Interviewer: The target is the lysozyme inhibitor LprI N-terminal domain-containing protein from Acinetobacter: MKRVILLCLVLLSSCYVSAESYIQSKKLVRNSLVTCLKDPENSKFSAAYNSCLLDASNDFLEKANIEFKQQYNNGNANTRDLLTKDRNIYTRAIKFCEIYQNLSYEGFTKEALCKLQIAKEYLSLLKNGNSALPNNWKIEDRVDKLFIGY

The starting minibinder is: MKTREEIFDLLVKLLALALDEEPGEPISEEAKEIGREIARSVFDREGLPEERYEEFMEEFDEIAENPERTAFDLLFPLVPLFHILFFGDDRR

Computed backbone of the complex, before any changes:
């Protein structure tokens, strides 16, 4: 009876910790971003608050890298292949955000928002198993316009 | 009329809402209202023509009312408004 109760508590704690861990990760990055943006030096210049956005993106990617390594090390060959495929897809998508640099003066802010959104979605995929690759995001429309001469 | 700092605080709130969104969630009414308030406030503060405000809001509402869009999608049309707010005459 005690061992069954202890096992149930451990299982419940593991599920609860996993869900809070993703929600907690989002909250930590959001709070750090809010703090960065509220610093008067960062709110004066677009380059400075773009740095805040990029830092938040990197925070998500650092958390994603930790989660990737944990799942990769504990997974079988099929799991490792899927993890690697997903990481390659998201790495390419983040790289494509750099295409915004070519569009306009506002491009640097759009690039930073693009990277932040994709990094958040990647962490959600790894920790929650629930993410849309940003295929419903307008990045493809922007890339299409650039490549076809808009 | 809102100050630049007050409008920027609205942007920070909208970013926080966008980060708090779960995959597949529609854009919250709070996020839409903040986006509209930002647009109205920038147009009022910078003295931009009402006709251009109406054009902007048509584009904004197309995003805001699309169930496949996210709060991050709302931020994209707002980017030029923040450049106007912080760099207006220097860019024009």
């Amino acid at each position: 009876m005690k061992r069954v109760i202890l096992l149930c508590l451990v299982l419940l704690s593991s599920c609860y910790v996993s869900a809070e861990s993703y929600i907690q990760s989002k909250k930590l990055v959001r709070n750090s971003l809010v703090t960065c943006l509220k610093d008067p030096e960062n709110s004066k210049f677009s380059a400075a608050y773009n740095s805040c956005l990029l830092d938040a993106s990197n925070d998500f990617l650092e958390k994603a890298n930790i989660e990737f390594k944990q799942q990769y090390n504990n997974g079988n060959a099929n799991t490792r292949d899927l993890l690697t495929k997903d990481r390659n897809i998201y790495t390419r998508a983040i790289k494509f955000c750099e295409i915004y640099q070519n569009l306009s003066y506002e491009g640097f802010t759009k690039e930073a928002l693009c990277k932040l959104q994709i990094a958040k979605e990647y962490l959600s995929l790894l920790k929650n198993g629930n993410s849309a690759l940003p295929n419903n995001w307008k990045i493809e429309d922007r890339v299409d316009k650039l490549f076809i001469g808009y | 009329m809102k100050t630049r700092e007050e409008i920027f605080d609205l942007l920070v709130k909208l970013l926080a809402l966008a980060l708090d969104e779960e995959p597949g969630e529609p854009i919250s009414e709070e996020a839409k209202e903040i986006g509209r308030e930002i647009a109205r406030s920038v147009f009022d503060r910078e003295g931009l023509p009402e006709e251009r405000y109406e054009e902007f809001m048509e584009e904004f509402d197309e995003i805001a009312e699309n169930p496949e869009r996210t709060a991050f999608d709302l931020l994209f049309p707002l980017v030029p408004l923040f450049h106007i707010l912080f760099f207006g005459d220097d860019r024009r």

All structures and binding effects discussed here are computed predictions, not measurements.

What does p.Leu19Gln + p.Phe72Tyr do to the binder?

Designer: Predicted binding is far weaker, with no reliable placement on the target. In the starting design, Leu19 rests against target Arg30, Phe60 and Leu116, and Phe72 against target Leu116 and Gln117. Polar groups may suit these largely greasy contacts poorly, though neither change can be blamed alone.

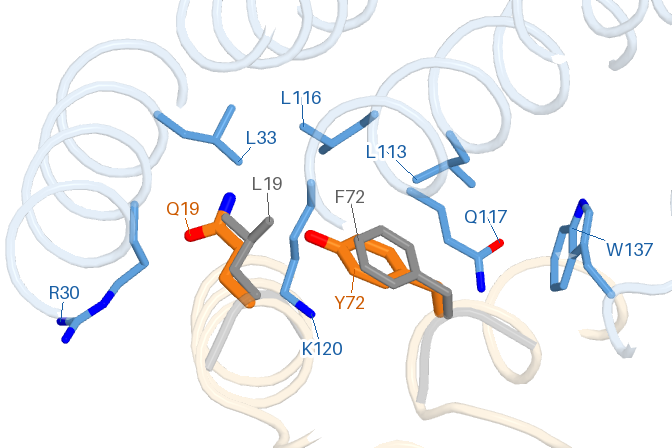
The p.Leu19Gln + p.Phe72Tyr variant is laid onto the earlier pose, with old side chains gray, new ones orange and target residues, including Arg30, Leu116 and Gln117, blue. Only one of the repeated predictions is pictured each time, with dashes for its possible hydrogen bonds; the text follows the consensus of the predictions, so the two can differ.

Interviewer: What about p.Phe72Met + p.Leu75Asp?

Designer: Predicted binding is essentially unchanged, so the start remains the working design. In helix 4, Met72 still meets target Leu116 and Gln117, and Asp75 inherits leucine's contact with target Leu113. Binder Leu15 also reaches target Tyr49, and binder Asp73 hydrogen-bonds to Gln117, without net benefit.

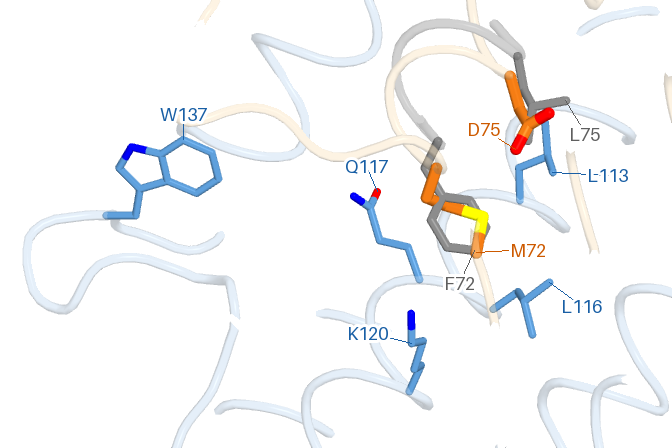
The changes p.Phe72Met + p.Leu75Asp appear with target Leu113, Leu116 and Gln117.

Interviewer: And p.Val12Lys, in helix 1?

Designer: It ranks far lower and has no dependable pose. Val12 lies against target Val34 and Leu37, a hydrophobic patch that probably cannot accommodate a long, charged side chain.

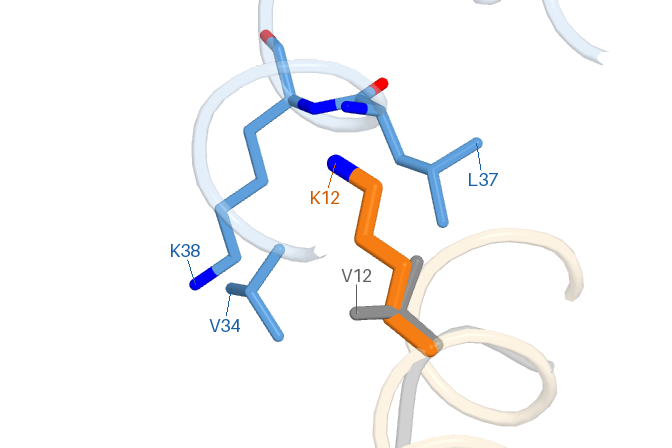
The p.Val12Lys variant is overlaid on the earlier pose beside target Val34, Leu37 and Lys38.

Interviewer: How does p.Phe8Tyr fare?

Designer: Predicted binding is stronger, and this becomes the working design. The ring, on helix 1, still sits against target Leu37 and Ser43, while the added hydroxyl allows a hydrogen bond to the Leu37 backbone, a likely source of the gain. Binder Phe86 also picks up target Tyr49.

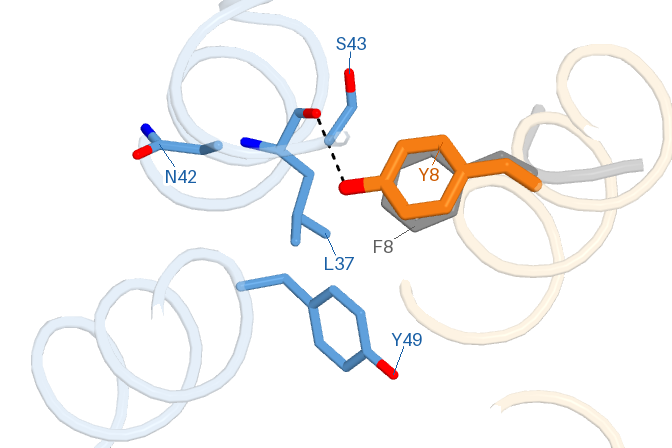
The change p.Phe8Tyr is shown with target Leu37, Ser43 and Tyr49.

Interviewer: What happens with p.Asp20Glu + p.Glu22Met + p.Glu59Tyr?

Designer: Predicted binding is reduced, so these are dropped. Glu20 preserves the backbone hydrogen bond to target Lys26 and the salt bridge to target Arg30. In the loop, Met22 gives up a salt bridge to Lys26 and only grazes the surface, while Tyr59 in helix 3 finds no lasting contact. The binder shifts, its Ala18 losing a backbone bond to target Lys120 and its Phe86 leaving Tyr49. No single change can be assigned the loss.

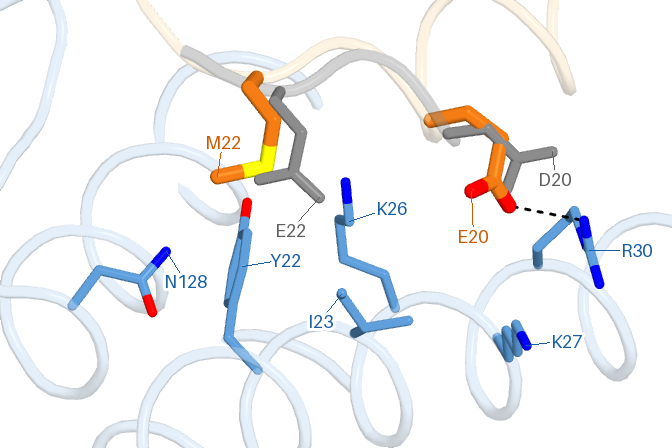
The changes p.Asp20Glu + p.Glu22Met appear with target Tyr22, Lys26 and Arg30.

Interviewer: And p.Leu19Val + p.Thr70Ser + p.Asp90Glu?

Designer: This variant ranks higher, and all three changes carry forward. The smaller Val19 lets go of target Leu33 and Leu116 but keeps Arg30, Phe60 and its backbone bond to Lys120. Loop residue Ser70 hydrogen-bonds to target Gln117 just as threonine does, and position 90 has no steady partner before or after. Binder Asp20 gains packing against Arg30, while binder Glu21 loses a backbone bond to Lys26. These contacts do not clearly explain the improvement.

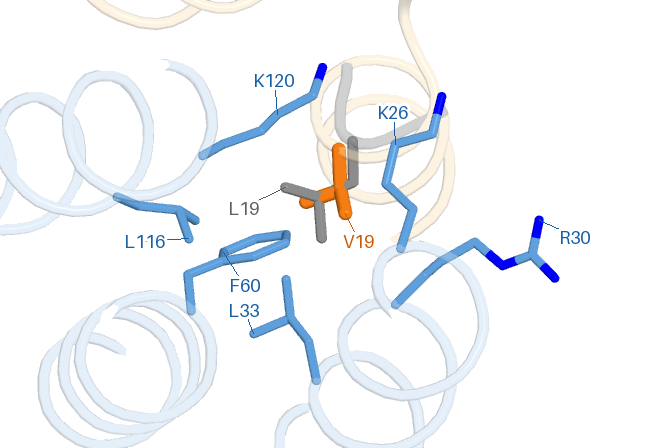
The change p.Leu19Val is shown among target Arg30, Leu33, Phe60 and Leu116.

Interviewer: What does p.Glu33Ala do?

Designer: It is predicted to be harmless, but brings no gain and is not kept. Neither side chain at this helix 2 position engages the target consistently.

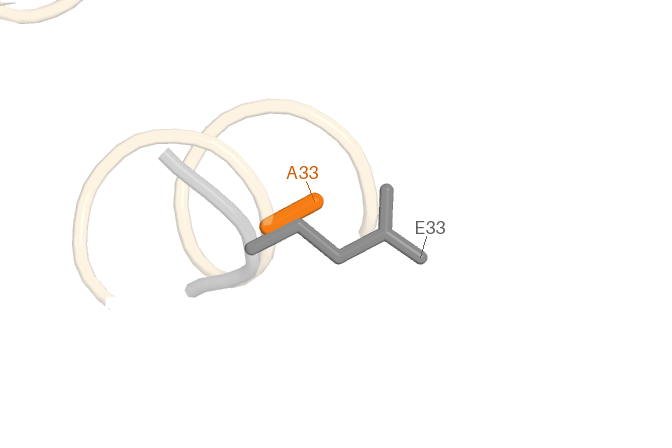
The change p.Glu33Ala is shown with no target residue near enough to draw.

Interviewer: How about p.Asp9Glu + p.Val12Ile + p.Phe76Ile?

Designer: It ranks about level, so the working design stands. Glu9 merely brushes target Lys38, and Ile12 keeps valine's partners. In helix 4, Ile76 retains target Lys110 and Leu113 but lacks the ring's reach to Tyr100 and Cys114. Binder Pro80 gains a contact with Lys110, so gains and losses may offset each other.

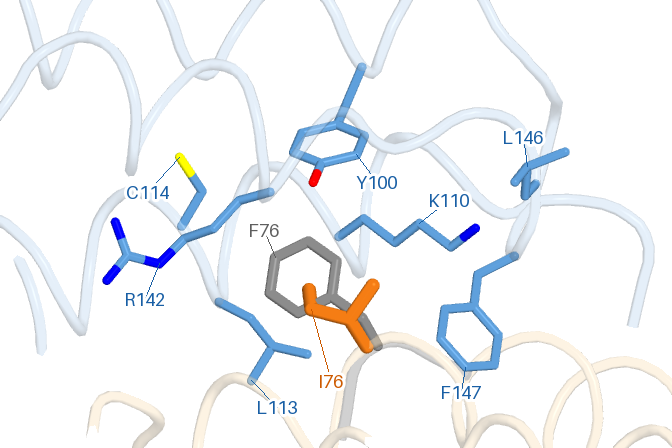
The change p.Phe76Ile appears with target Tyr100, Lys110, Leu113 and Cys114.

Interviewer: And p.His83Arg, further along helix 4?

Designer: Predicted binding is about the same, and histidine stays. Its ring lies against target Tyr105 and Glu106, whereas arginine only skims Tyr105, suggesting that this packing is dispensable here.

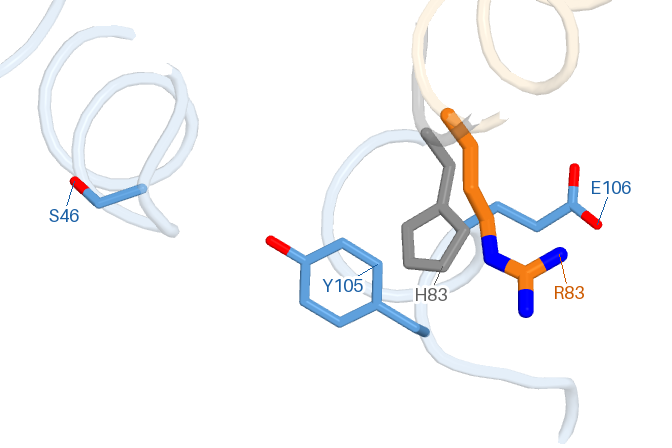
The change p.His83Arg is shown near target Ser46, Tyr105 and Glu106.

Interviewer: What comes of p.Glu22Trp?

Designer: It is predicted to be neutral and is not adopted. The loop trades its salt bridge with target Lys26 for packing against Tyr22 and Ile23, perhaps an exchange of similar worth.

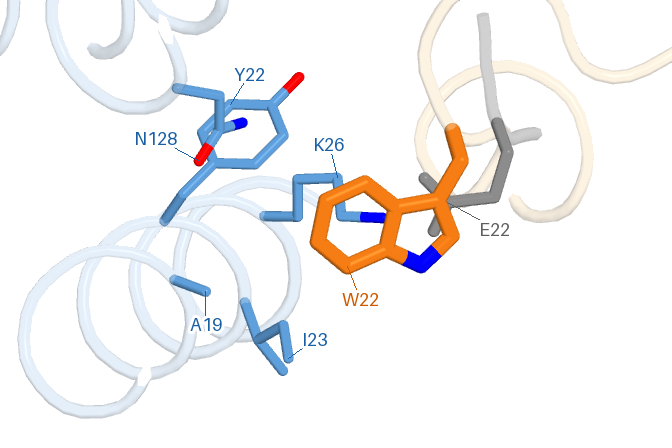
The change p.Glu22Trp appears beside target Tyr22, Ile23 and Lys26.

Interviewer: And at its neighbor, p.Glu21Asn?

Designer: Predicted binding hardly moves, so Glu21 remains. The hydrogen bond to target Lys120 uses the backbone, which probably explains why it survives. New contacts from binder Tyr8 to target Tyr49 and binder Glu22 to target Tyr22 bring no evident advantage.

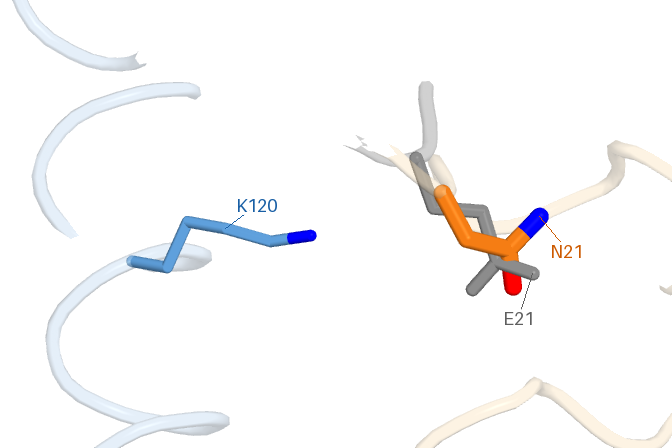
The change p.Glu21Asn is shown with target Lys120.

Interviewer: What about p.Asp20Pro?

Designer: It is predicted to be very harmful, leaving no trustworthy pose. Asp20, at the end of helix 1, packs and forms a salt bridge with target Arg30, and its backbone bonds to Lys26. Proline removes the charge and may also distort that backbone.

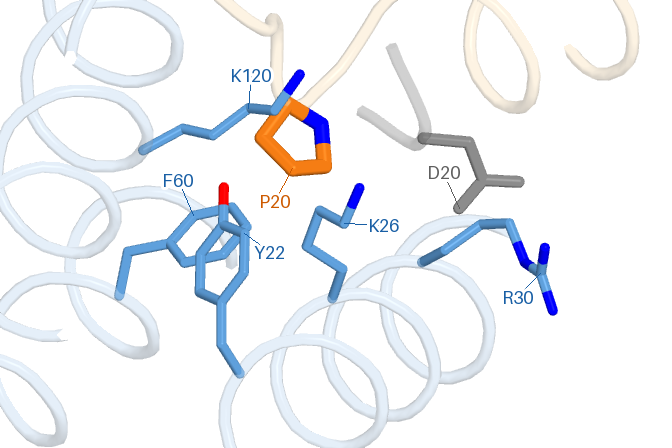
The p.Asp20Pro variant is laid onto the earlier pose near target Lys26 and Arg30.

Interviewer: How does p.Tyr8Met + p.Asp20Asn + p.Glu59Met compare?

Designer: Predicted binding is greatly reduced, and the binder cannot be placed confidently. Methionine lacks the ring and hydroxyl that Tyr8 offers target Leu37, and asparagine cannot form the salt bridge to target Arg30. Those seem likelier causes than replacing Glu59, which has no stable contact, but this variant does not separate them.

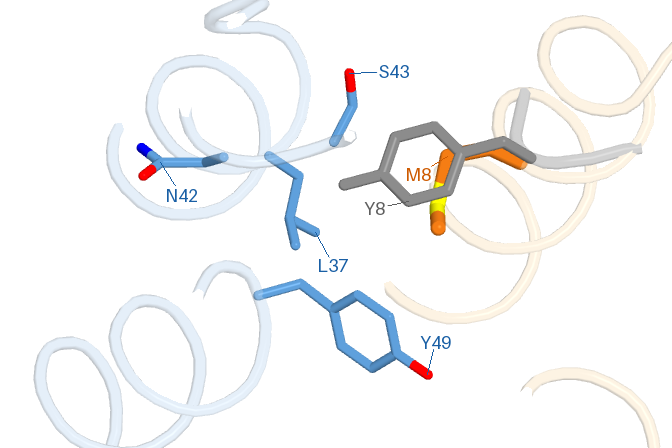
The change p.Tyr8Met is overlaid on the earlier pose with target Leu37, Ser43 and Tyr49.

Interviewer: And p.Val79Ala + p.Phe82Ile, both in helix 4?

Designer: Predicted binding is improved, and both join the working design. Ala79 keeps target Glu106 and Lys110 but releases Thr109, and position 82 loses its faint contact with target Tyr49. Meanwhile, binder Tyr8, Leu11 and Leu15 all gain packing against Tyr49. The smaller side chains may together let helix 1 settle against that ring.

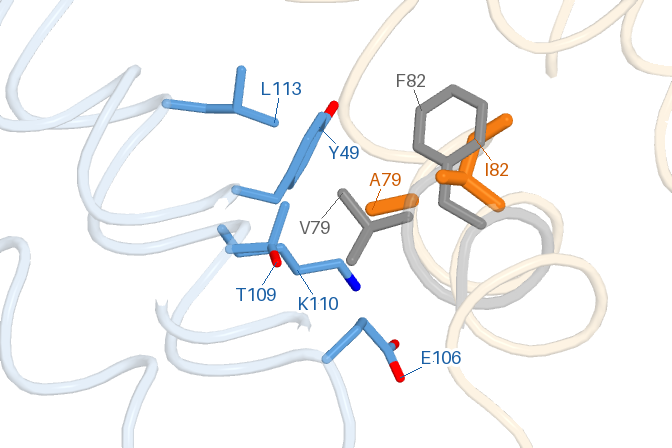
The changes p.Val79Ala + p.Phe82Ile appear with target Tyr49, Glu106, Thr109 and Lys110.

Interviewer: What does p.Val12Ile do alone?

Designer: It ranks about the same, so valine stays. Isoleucine keeps target Val34 and Leu37 and extends to Lys38. The patch seems to accept a slightly larger hydrophobic group without rewarding it.

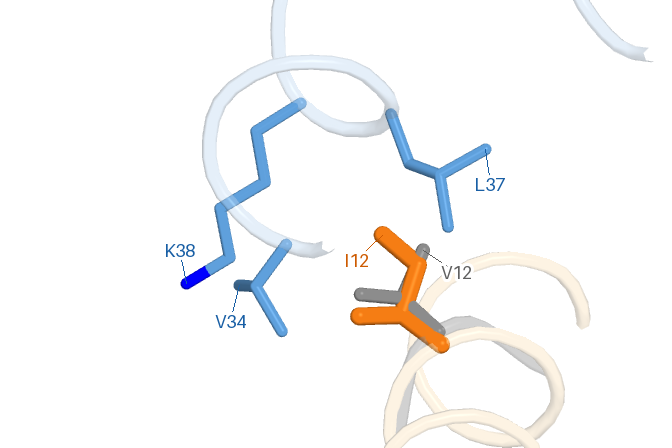
The change p.Val12Ile is shown against target Val34, Leu37 and Lys38.

Interviewer: And p.Tyr8Phe + p.Leu75Met?

Designer: Predicted binding is weaker, and neither change is kept. Phe8 preserves the ring's packing but loses the hydrogen bond to the target Leu37 backbone. Met75 still touches target Leu113, while binder His83 loses its packing and hydrogen bond with target Thr109. The earlier gain from tyrosine points to the missing hydroxyl, although Met75 may contribute.

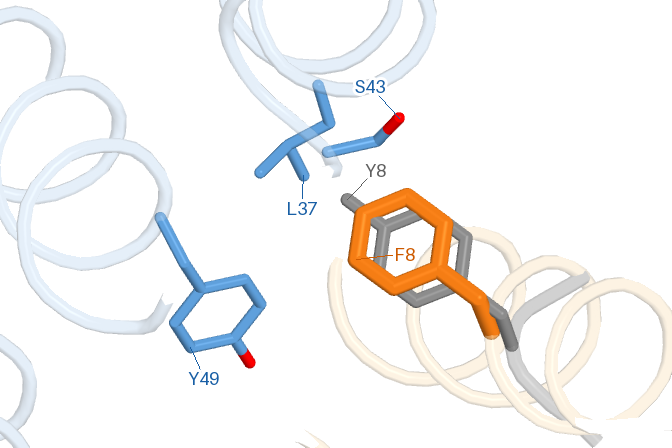
The change p.Tyr8Phe appears with target Leu37, Ser43 and Tyr49.

Interviewer: Which design is best overall?

Designer: The one carrying p.Phe8Tyr + p.Leu19Val + p.Thr70Ser + p.Val79Ala + p.Phe82Ile + p.Asp90Glu. It ranks far higher than the start and has a confidently predicted interface, in which Glu90 now contacts target Phe45 and hydrogen-bonds to Ser46.

Its sequence is: MKTREEIYDLLVKLLALAVDEEPGEPISEEAKEIGREIARSVFDREGLPEERYEEFMEEFDEIAENPERSAFDLLFPLAPLIHILFFGDERR

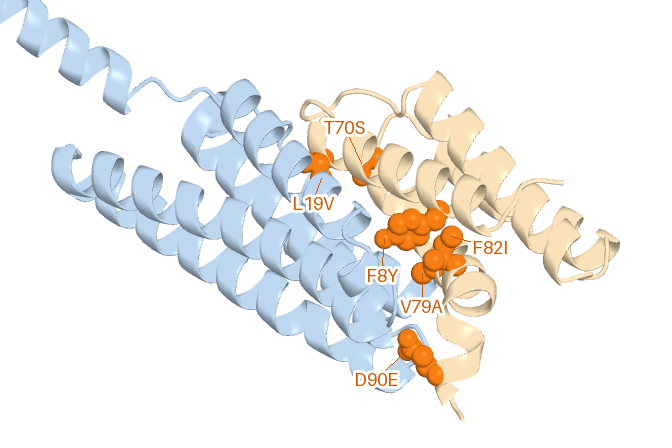
The whole final complex shows the target in pale blue, the binder in pale orange and side chains that differ from the start as orange spheres.

Interviewer: What does this target want from a binder?

Designer: The predictions favor an interface carried by helices 1 and 4. On helix 1, the clearest preference is tyrosine at position 8, bonding to the target Leu37 backbone. They also favor valine or isoleucine at 12, leucines at 11 and 15 against target Tyr49, a compact hydrophobic residue at 19 near target Phe60, and aspartate at 20 facing target Arg30.

On helix 4, the best design sets Phe72, Leu75 and Phe76 around target Leu113 and Leu116, although these positions tolerate some substitution. Smaller side chains at 79 and 82 are favored as a pair, and a hydroxyl at loop position 70 bonds to target Gln117. Binder positions 21, 22, 33 and 83 look permissive for the changes tried.

The predictions argue against lysine at 12 and proline at 20. With less certainty, because the changes come in combinations, they also disfavor a polar residue at 19, losing the charge at 20 and losing the ring at 8.